The target was the SMP-30/Gluconolactonase/LRE-like region domain-containing protein from Mycolicibacterium iranicum.

Target sequence: MIVESPGAHFDAAAIYDGKLYANNQHDDNVSVFDLAAETELDPIVDDAFSFPHGVDVSPNGILAVTNYGTSTVVLRDLP

Starting binder sequence: SKKEDLRELLNRVARDLYDSDDFRVQILKIDKNQIVIRIAPVKDIPESQYKDGDHPYITIDELVDIILKAQ

This is the structural model for those sequences.
Amino acid sequence: MIVESPGAHFDAAAIYDGKLYANNQHDDNVSVFDLAAETELDPIVDDAFSFPHGVDVSPNGILAVTNYGTSTVVLRDLP
Amino acid sequence: SKKEDLRELLNRVARDLYDSDDFRVQILKIDKNQIVIRIAPVKDIPESQYKDGDHPYITIDELVDIILKAQ
């Protein structure tokens, strides 16, 4: 079942356009859930992810993932 | 506005990484669908390094303008 993100500063999950994006520190990816279909979609994978700590999405659909392993941020357009 | 939304996102991201009020960013990689940046508090950046190298430090507002112009 779907778990709503508390909306905290990058240590939980973010919701955009009916999908929940959740940080997956152990696998270095972002899990994606379709809230309406109640199904997990393919995760977002990026070679730049390294011990990701937080995930956030702007109202205009830009995903931000903070990487504590490298002190970097990945900014990606969501479809 | 899109500009304000993106500025707010980047400031939230910066504060998630560091306990500081003032930041600069480096663009490390630009691909078709993503940008990879490094964020650093201004107090941690030697002044001589702001403009040197392949990855100059810019302000968050400058990064916002670059992102929006590319779209």

All structures and binding outcomes described here came from computation, not from experiment.

## Design 1: p.Ile35Phe/p.Ile39Gly

Both substitutions lay in the binder's second strand, where Ile35 formed a backbone hydrogen bond with target Leu75 and Ile39 rested against target Val73. The pair was predicted to be harmless but offered no gain, so the starting binder remained the parent. Phe35 kept the backbone bond, Gly39 only grazed target Ser71, and binder Tyr18 gained a hydrogen bond to that serine's backbone, perhaps offsetting the lost packing.

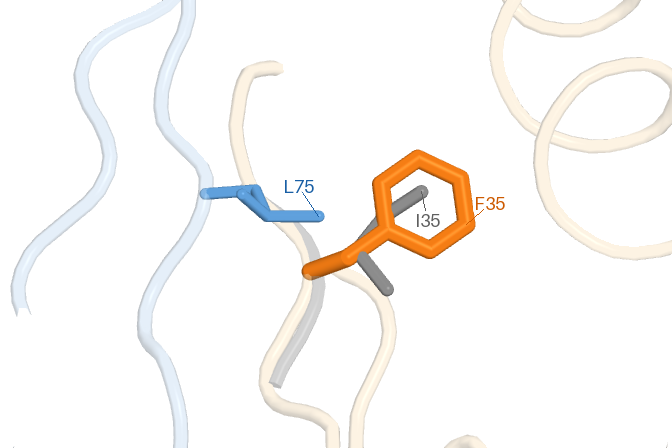
The p.Ile35Phe substitution beside target Leu75, with the old side chain in gray, the new one in orange and the target in blue. In every panel, a dashed line is a polar contact in that particular model; the description keeps to bonds found in a majority of the models.

## Design 2: p.Asp5Thr/p.Ile39Val

Asp5, in the binder's first helix, lay against target Pro59 and was replaced together with Ile39, the neighbour of target Val73. Predicted binding was essentially unchanged, and neither substitution was kept. Thr5 still met Pro59, a contact that apparently needed no charge, while Val39 gave up its packing and bonded backbone to backbone with target Ser71.

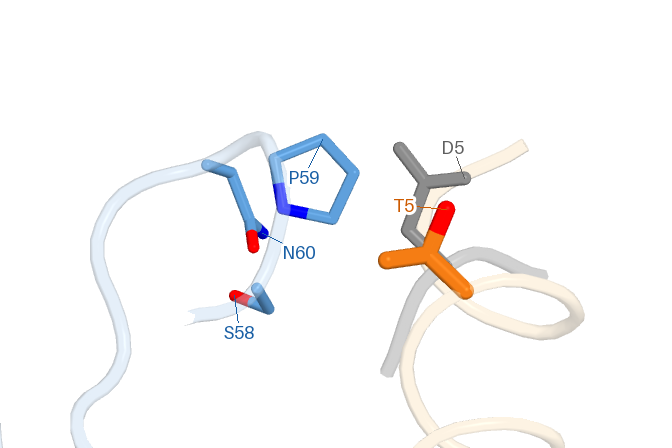
The p.Asp5Thr substitution near target Ser58, Pro59 and Asn60.

## Design 3: p.Arg12Ala/p.Ile37Val

In the parent, helical Arg12 formed a salt bridge with target Asp56, and strand residue Ile37 met target Val73 through both backbone and side chain. Shortening both left the design level with the parent in silico, and it was set aside. Val37 preserved both interactions, whereas Ala12 merely brushed target Ala8 and Phe10, suggesting that the salt bridge was dispensable.

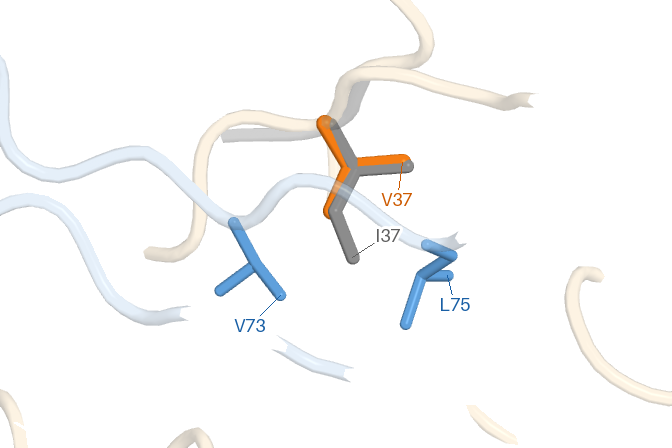
The p.Ile37Val substitution with target Val73 and Leu75.

## Design 4: p.Val36Tyr/p.Ile37Val

The same shortening opposite target Val73 was combined with enlargement of binder Val36, which had only skimmed target Ala48 and Thr72 through Val74. The combination was predicted to be harmless, without displacing the parent. Tyr36 hydrogen-bonded to target Asp46 and lay against Asp46, Ala48 and Val74, but binder Asp16 lost its packing with target Phe10, so gains and losses may have cancelled.

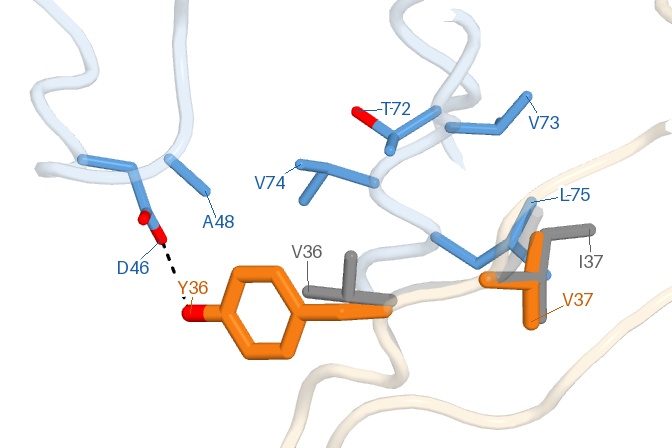
The p.Val36Tyr/p.Ile37Val pair among target Asp46, Ala48, Val73 and Val74.

## Design 5: p.Val13Leu/p.Ile39Thr

Binder Val13 reached from the helix to target Thr66 and Val73, and binder Ile39 met Val73 from the strand. Replacing them was predicted to diminish binding sharply, and the parent was retained. The binder could not be reliably placed on the target, leaving no contacts to interpret. Crowding by the larger leucine was plausible, although the polar threonine could also have contributed.

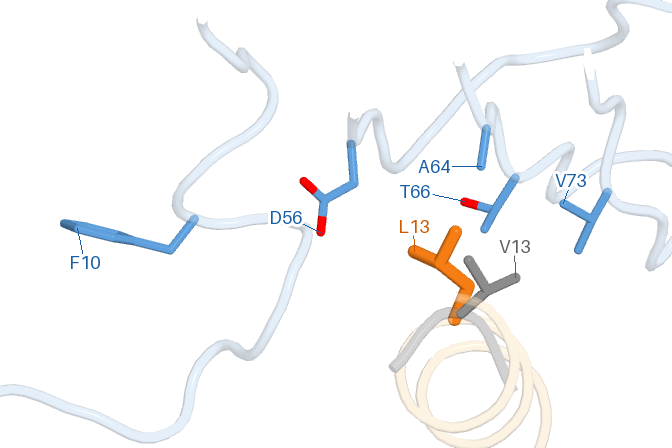
The p.Val13Leu substitution amid target Phe10, Ala64, Thr66 and Val73.

## Design 6: p.Asn33Gln

Asn33, in the loop before the binder's second strand, shared a backbone hydrogen bond with target Asp77. Lengthening it made no appreciable difference in silico, so asparagine stayed. Gln33 lost the bond and made only glancing contact with target Leu75, Arg76 and Asp77, which suggested that the bond contributed little in this setting.

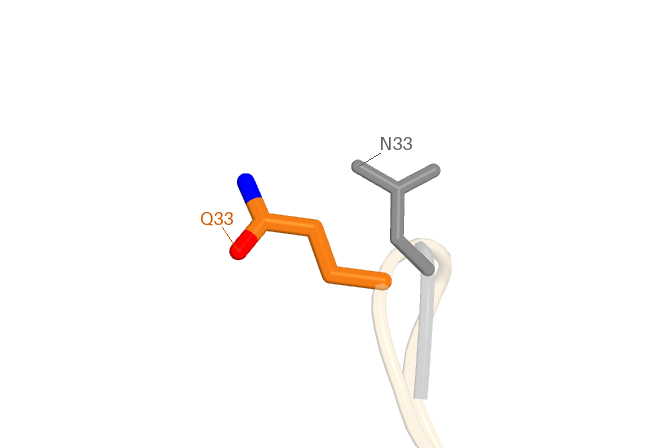
The p.Asn33Gln substitution, with no target residue near enough to be drawn.

## Design 7: p.Arg12Gln/p.Asp16Glu

Binder Asp16 lay against target Phe10 and hydrogen-bonded to His53, Thr66 and Tyr68, one helical turn from the bridge between binder Arg12 and target Asp56. The substitutions were predicted neither to boost nor to diminish binding and were not adopted. Gln12 scarcely reached Asp56, and Glu16 exchanged its hydrogen bonds for a position near that like charge. New packing by binder Gln34 and Val36 may have compensated, but the contacts did not readily explain the tolerance.

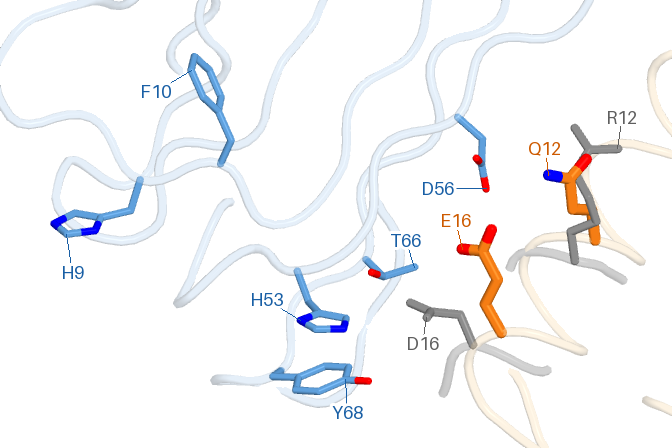
The p.Arg12Gln/p.Asp16Glu pair facing target Phe10, His53, Asp56, Thr66 and Tyr68.

## Design 8: p.Asp5Met/p.Leu9Tyr

On the binder's first helix, Asp5 touched target Pro59, while Leu9 nestled among target Asp56, Ser58, Ile62 and Ala64. This design underperformed the parent in silico and was discarded. Met5 stayed on Pro59, but Tyr9 left Asp56 and Ile62 and reached target Ala8, Val57 and Pro59. Binder Arg12 lost its salt bridge and binder Val13 its contact with target Val73. The bulky ring may have displaced the helix, although it was not tested alone.

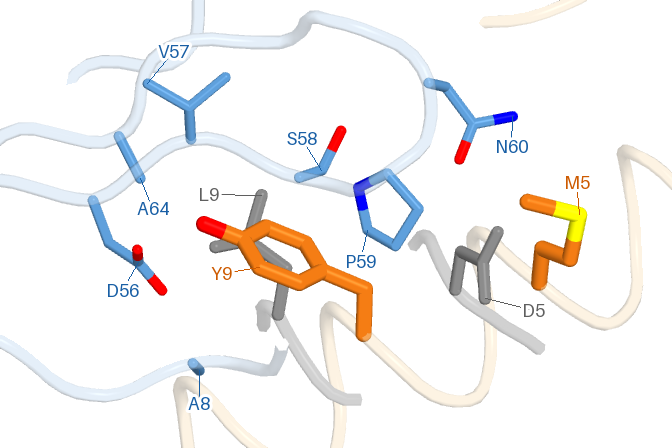
The p.Asp5Met/p.Leu9Tyr pair near target Ala8, Asp56, Ser58, Pro59 and Ala64.

## Design 9: p.Tyr18Lys

Tyr18, in the loop after the binder's first helix, made marginal contact with target Ser71. Lysine was predicted to be harmless there, but with no advantage it was not retained. It found no stable partner, while neighbouring binder Leu17 settled against target Ser71 and Thr72, consistent with a peripheral role for position 18.

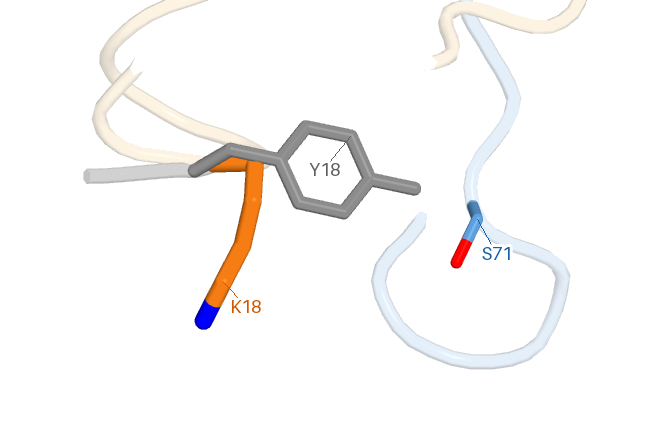
The p.Tyr18Lys substitution next to target Ser71.

## Design 10: p.Asn33Gly

This substitution removed the side chain of binder Asn33, whose backbone bonded to target Asp77. It was predicted to boost binding, and the design became the parent. Gly33 kept the bond, binder Val36 gained packing with target Thr72, and binder Leu17 lost its packing with target Tyr68. Glycine adopts backbone angles that are costly for other residues, so it may have eased the turn into the strand.

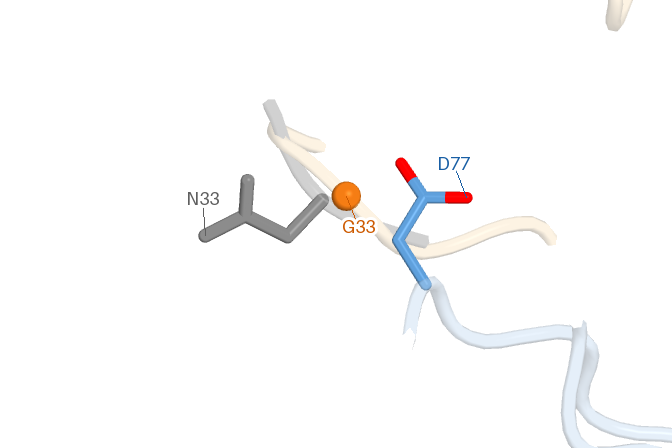
The p.Asn33Gly substitution opposite target Asp77.

## Design 11: p.Val13Ala/p.Gln34Arg

In the new parent, Val13 touched target Phe10 and Val73, while strand residue Gln34 hydrogen-bonded to target Asp46 and leaned on Arg76. The design outperformed its parent in silico, and both substitutions were carried forward. Arg34 formed salt bridges with target Asp46 and Asp47, despite the nearby positive charge of Arg76. Ala13 kept the valine's partners, and binder Asp16 gained hydrogen bonds to target His53 and Thr66. Charge pairing, a better-seated helix or both could have been responsible.

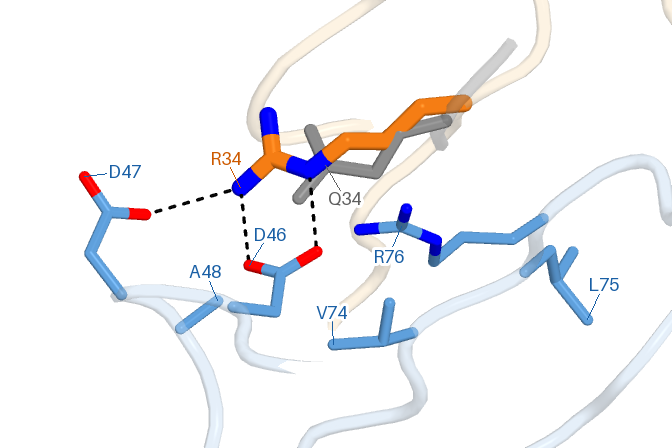
The p.Gln34Arg substitution with target Asp46, Asp47 and Arg76.

## Design 12: p.Ile35Val

Binder Ile35 paired with target Leu75 through its backbone. Trimming it to valine left predicted binding about the same, and the parent stood. Val35 retained the bond and also nestled against Leu75, as seemed reasonable for an exchange between two branched residues that favor strands.

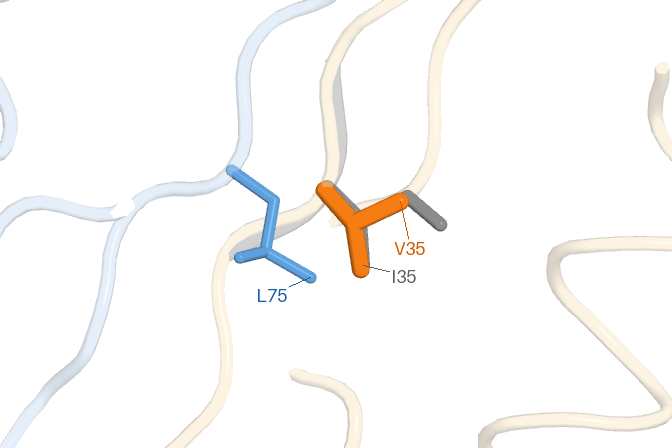
The p.Ile35Val substitution alongside target Leu75.

## Design 13: p.Gly33Asn/p.Arg34Trp

Binder Gly33 bonded to the backbone of target Asp77, and the adjacent Arg34 bridged to target Asp46 and Asp47. Their joint replacement was predicted to be harmful and was dropped. Asn33 kept the backbone bond, and Trp34 lay against target Asp46 and Arg76 but could form no salt bridges. That loss may have mattered, although reversing the earlier glycine substitution could also have accounted for the decline.

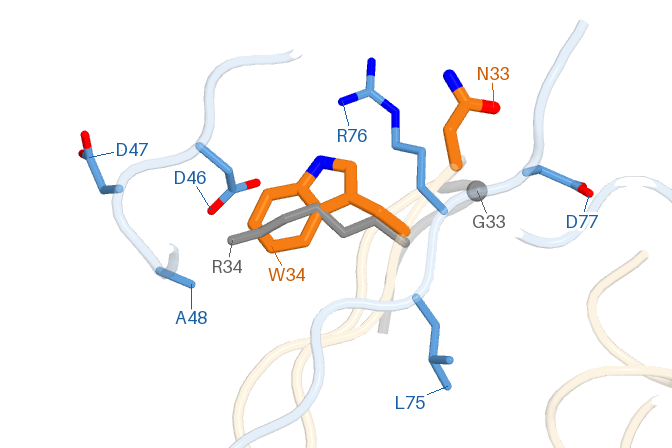
The p.Gly33Asn/p.Arg34Trp pair beside target Asp46, Asp47, Arg76 and Asp77.

## Design 14: p.Ile37Phe

An aromatic ring replaced binder Ile37, which met target Val73 through backbone and side chain. In silico the design matched the parent, which was kept. Phe37 held both interactions and extended to target Leu75, while binder Leu6 lost its packing with target Ile62, possibly an even trade of hydrophobic contact.

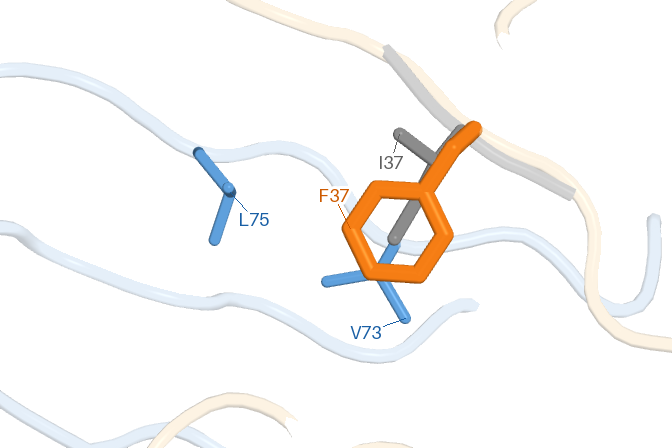
The p.Ile37Phe substitution near target Val73 and Leu75.

## Design 15: p.Ile35Phe/p.Ile67Leu

Binder Ile35 bonded to the backbone of target Leu75, while Ile67, in the binder's second helix, only grazed target Ile62 and Leu75. Together the substitutions were predicted to be helpful, and this design became the parent. Phe35 added packing against Leu75, and Leu67 made no lasting target contact. Binder Lys2 now reached target Ile62 and formed a salt bridge with Asp77, and binder Asp5 hydrogen-bonded to target Ser58. Repacking may have repositioned the first helix, but neither substitution could be credited alone, particularly as Phe35 had brought no gain alongside Gly39.

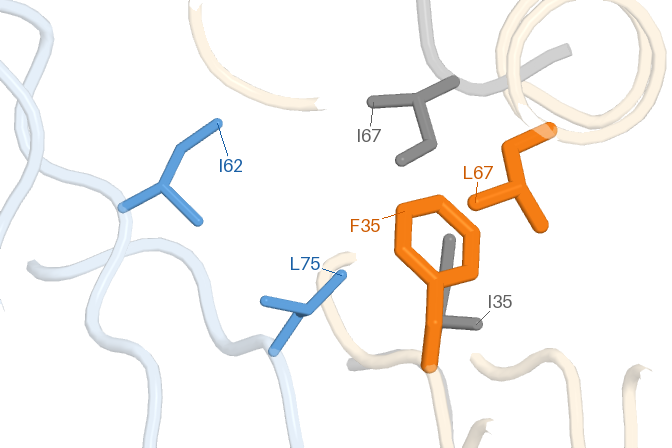
The p.Ile35Phe/p.Ile67Leu pair with target Ile62 and Leu75.

## Design 16: p.Arg12Met

In this parent, Arg12 bridged to target Asp56, lay against Phe10 and hydrogen-bonded to the backbone of Ala8. Methionine was predicted to be harmless, though it did not earn a place in the parent. Met12 gave up the polar interactions and rested on target His9 and Phe10, again suggesting that this position did not require a charge.

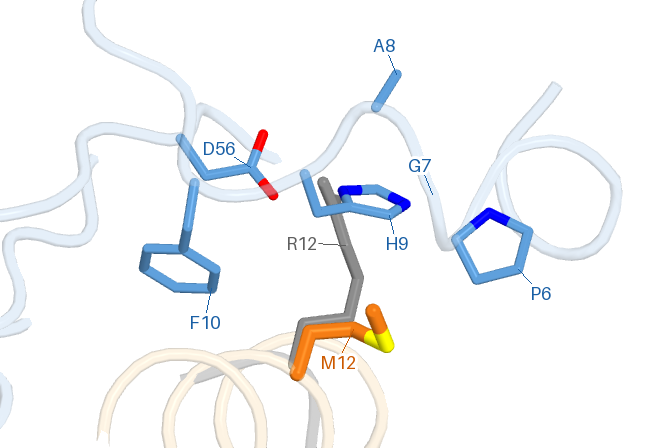
The p.Arg12Met substitution among target Ala8, His9, Phe10 and Asp56.

## Design 17: p.Ala13Val/p.Ile39Lys

Binder Ala13 touched target Phe10 and Val73, while binder Ile39 covered Val73 and bonded to the backbone of target Ser71. The design underperformed by a wide margin in silico and was rejected. Val13 kept the same partners, but Lys39 hardly reached Ser71, and binder Tyr18 lost its hydrogen bond to that serine. Since earlier parents had accommodated Val13, a charge beside hydrophobic Val73 was a likely liability, though added bulk at position 13 may have shared the blame.

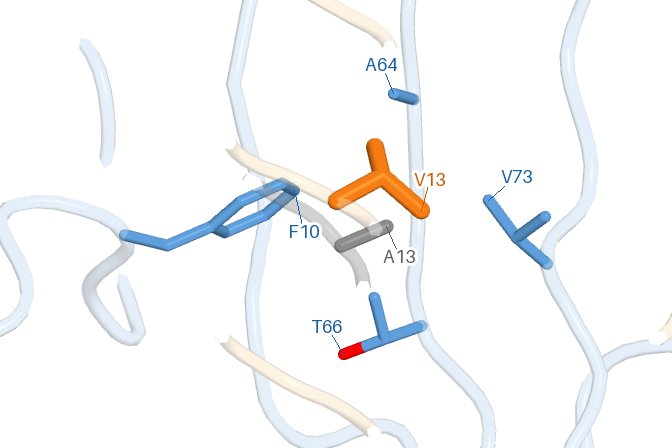
The p.Ala13Val substitution facing target Phe10, Ala64, Thr66 and Val73.

## The resulting binder and the target's preferences

Design 15 was the best overall. It carried p.Val13Ala/p.Asn33Gly/p.Gln34Arg/p.Ile35Phe/p.Ile67Leu, far outperformed the starting binder in silico and had a confidently predicted interface.

Final binder sequence: SKKEDLRELLNRAARDLYDSDDFRVQILKIDKGRFVIRIAPVKDIPESQYKDGDHPYITIDELVDILLKAQ

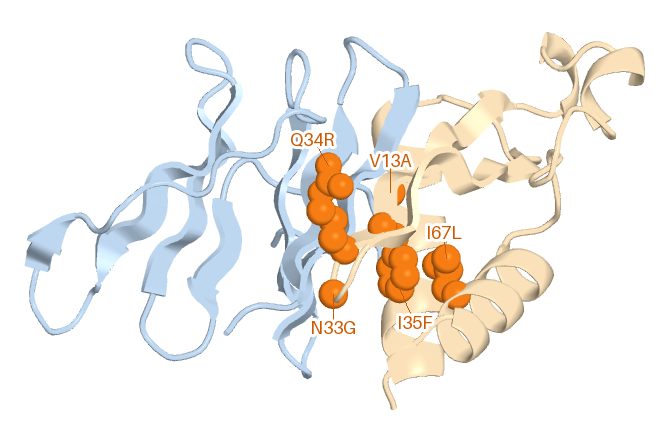
The final complex, with the target in pale blue, the binder in pale orange and side chains that differ from the start as orange spheres.

The predictions favored a binder that laid a strand along the target's own and a helix across the adjoining surface. Binder positions 33, 35, 37 and 39 paired through their backbones with target Asp77, Leu75, Val73 and Ser71, respectively. Glycine was preferred at 33, the only gain traced to a single substitution, while hydrophobic residues of several sizes suited 35 and 37. Arginine at 34, facing target Asp46 and Asp47, was favored together with alanine at 13, as was phenylalanine at 35 together with leucine at 67.

On the binder's helix, leucines 6, 9, 10 and 17 supplied hydrophobic packing, and Asp16 hydrogen-bonded to target His53 and Thr66, although glutamate was tolerated in one pairing. Binder positions 12 and 18 were permissive. The predictions disfavored combinations that enlarged position 9 or 13, put a polar or charged side chain at 39, or gave up Gly33 and Arg34, though each of these cautions rested on paired substitutions.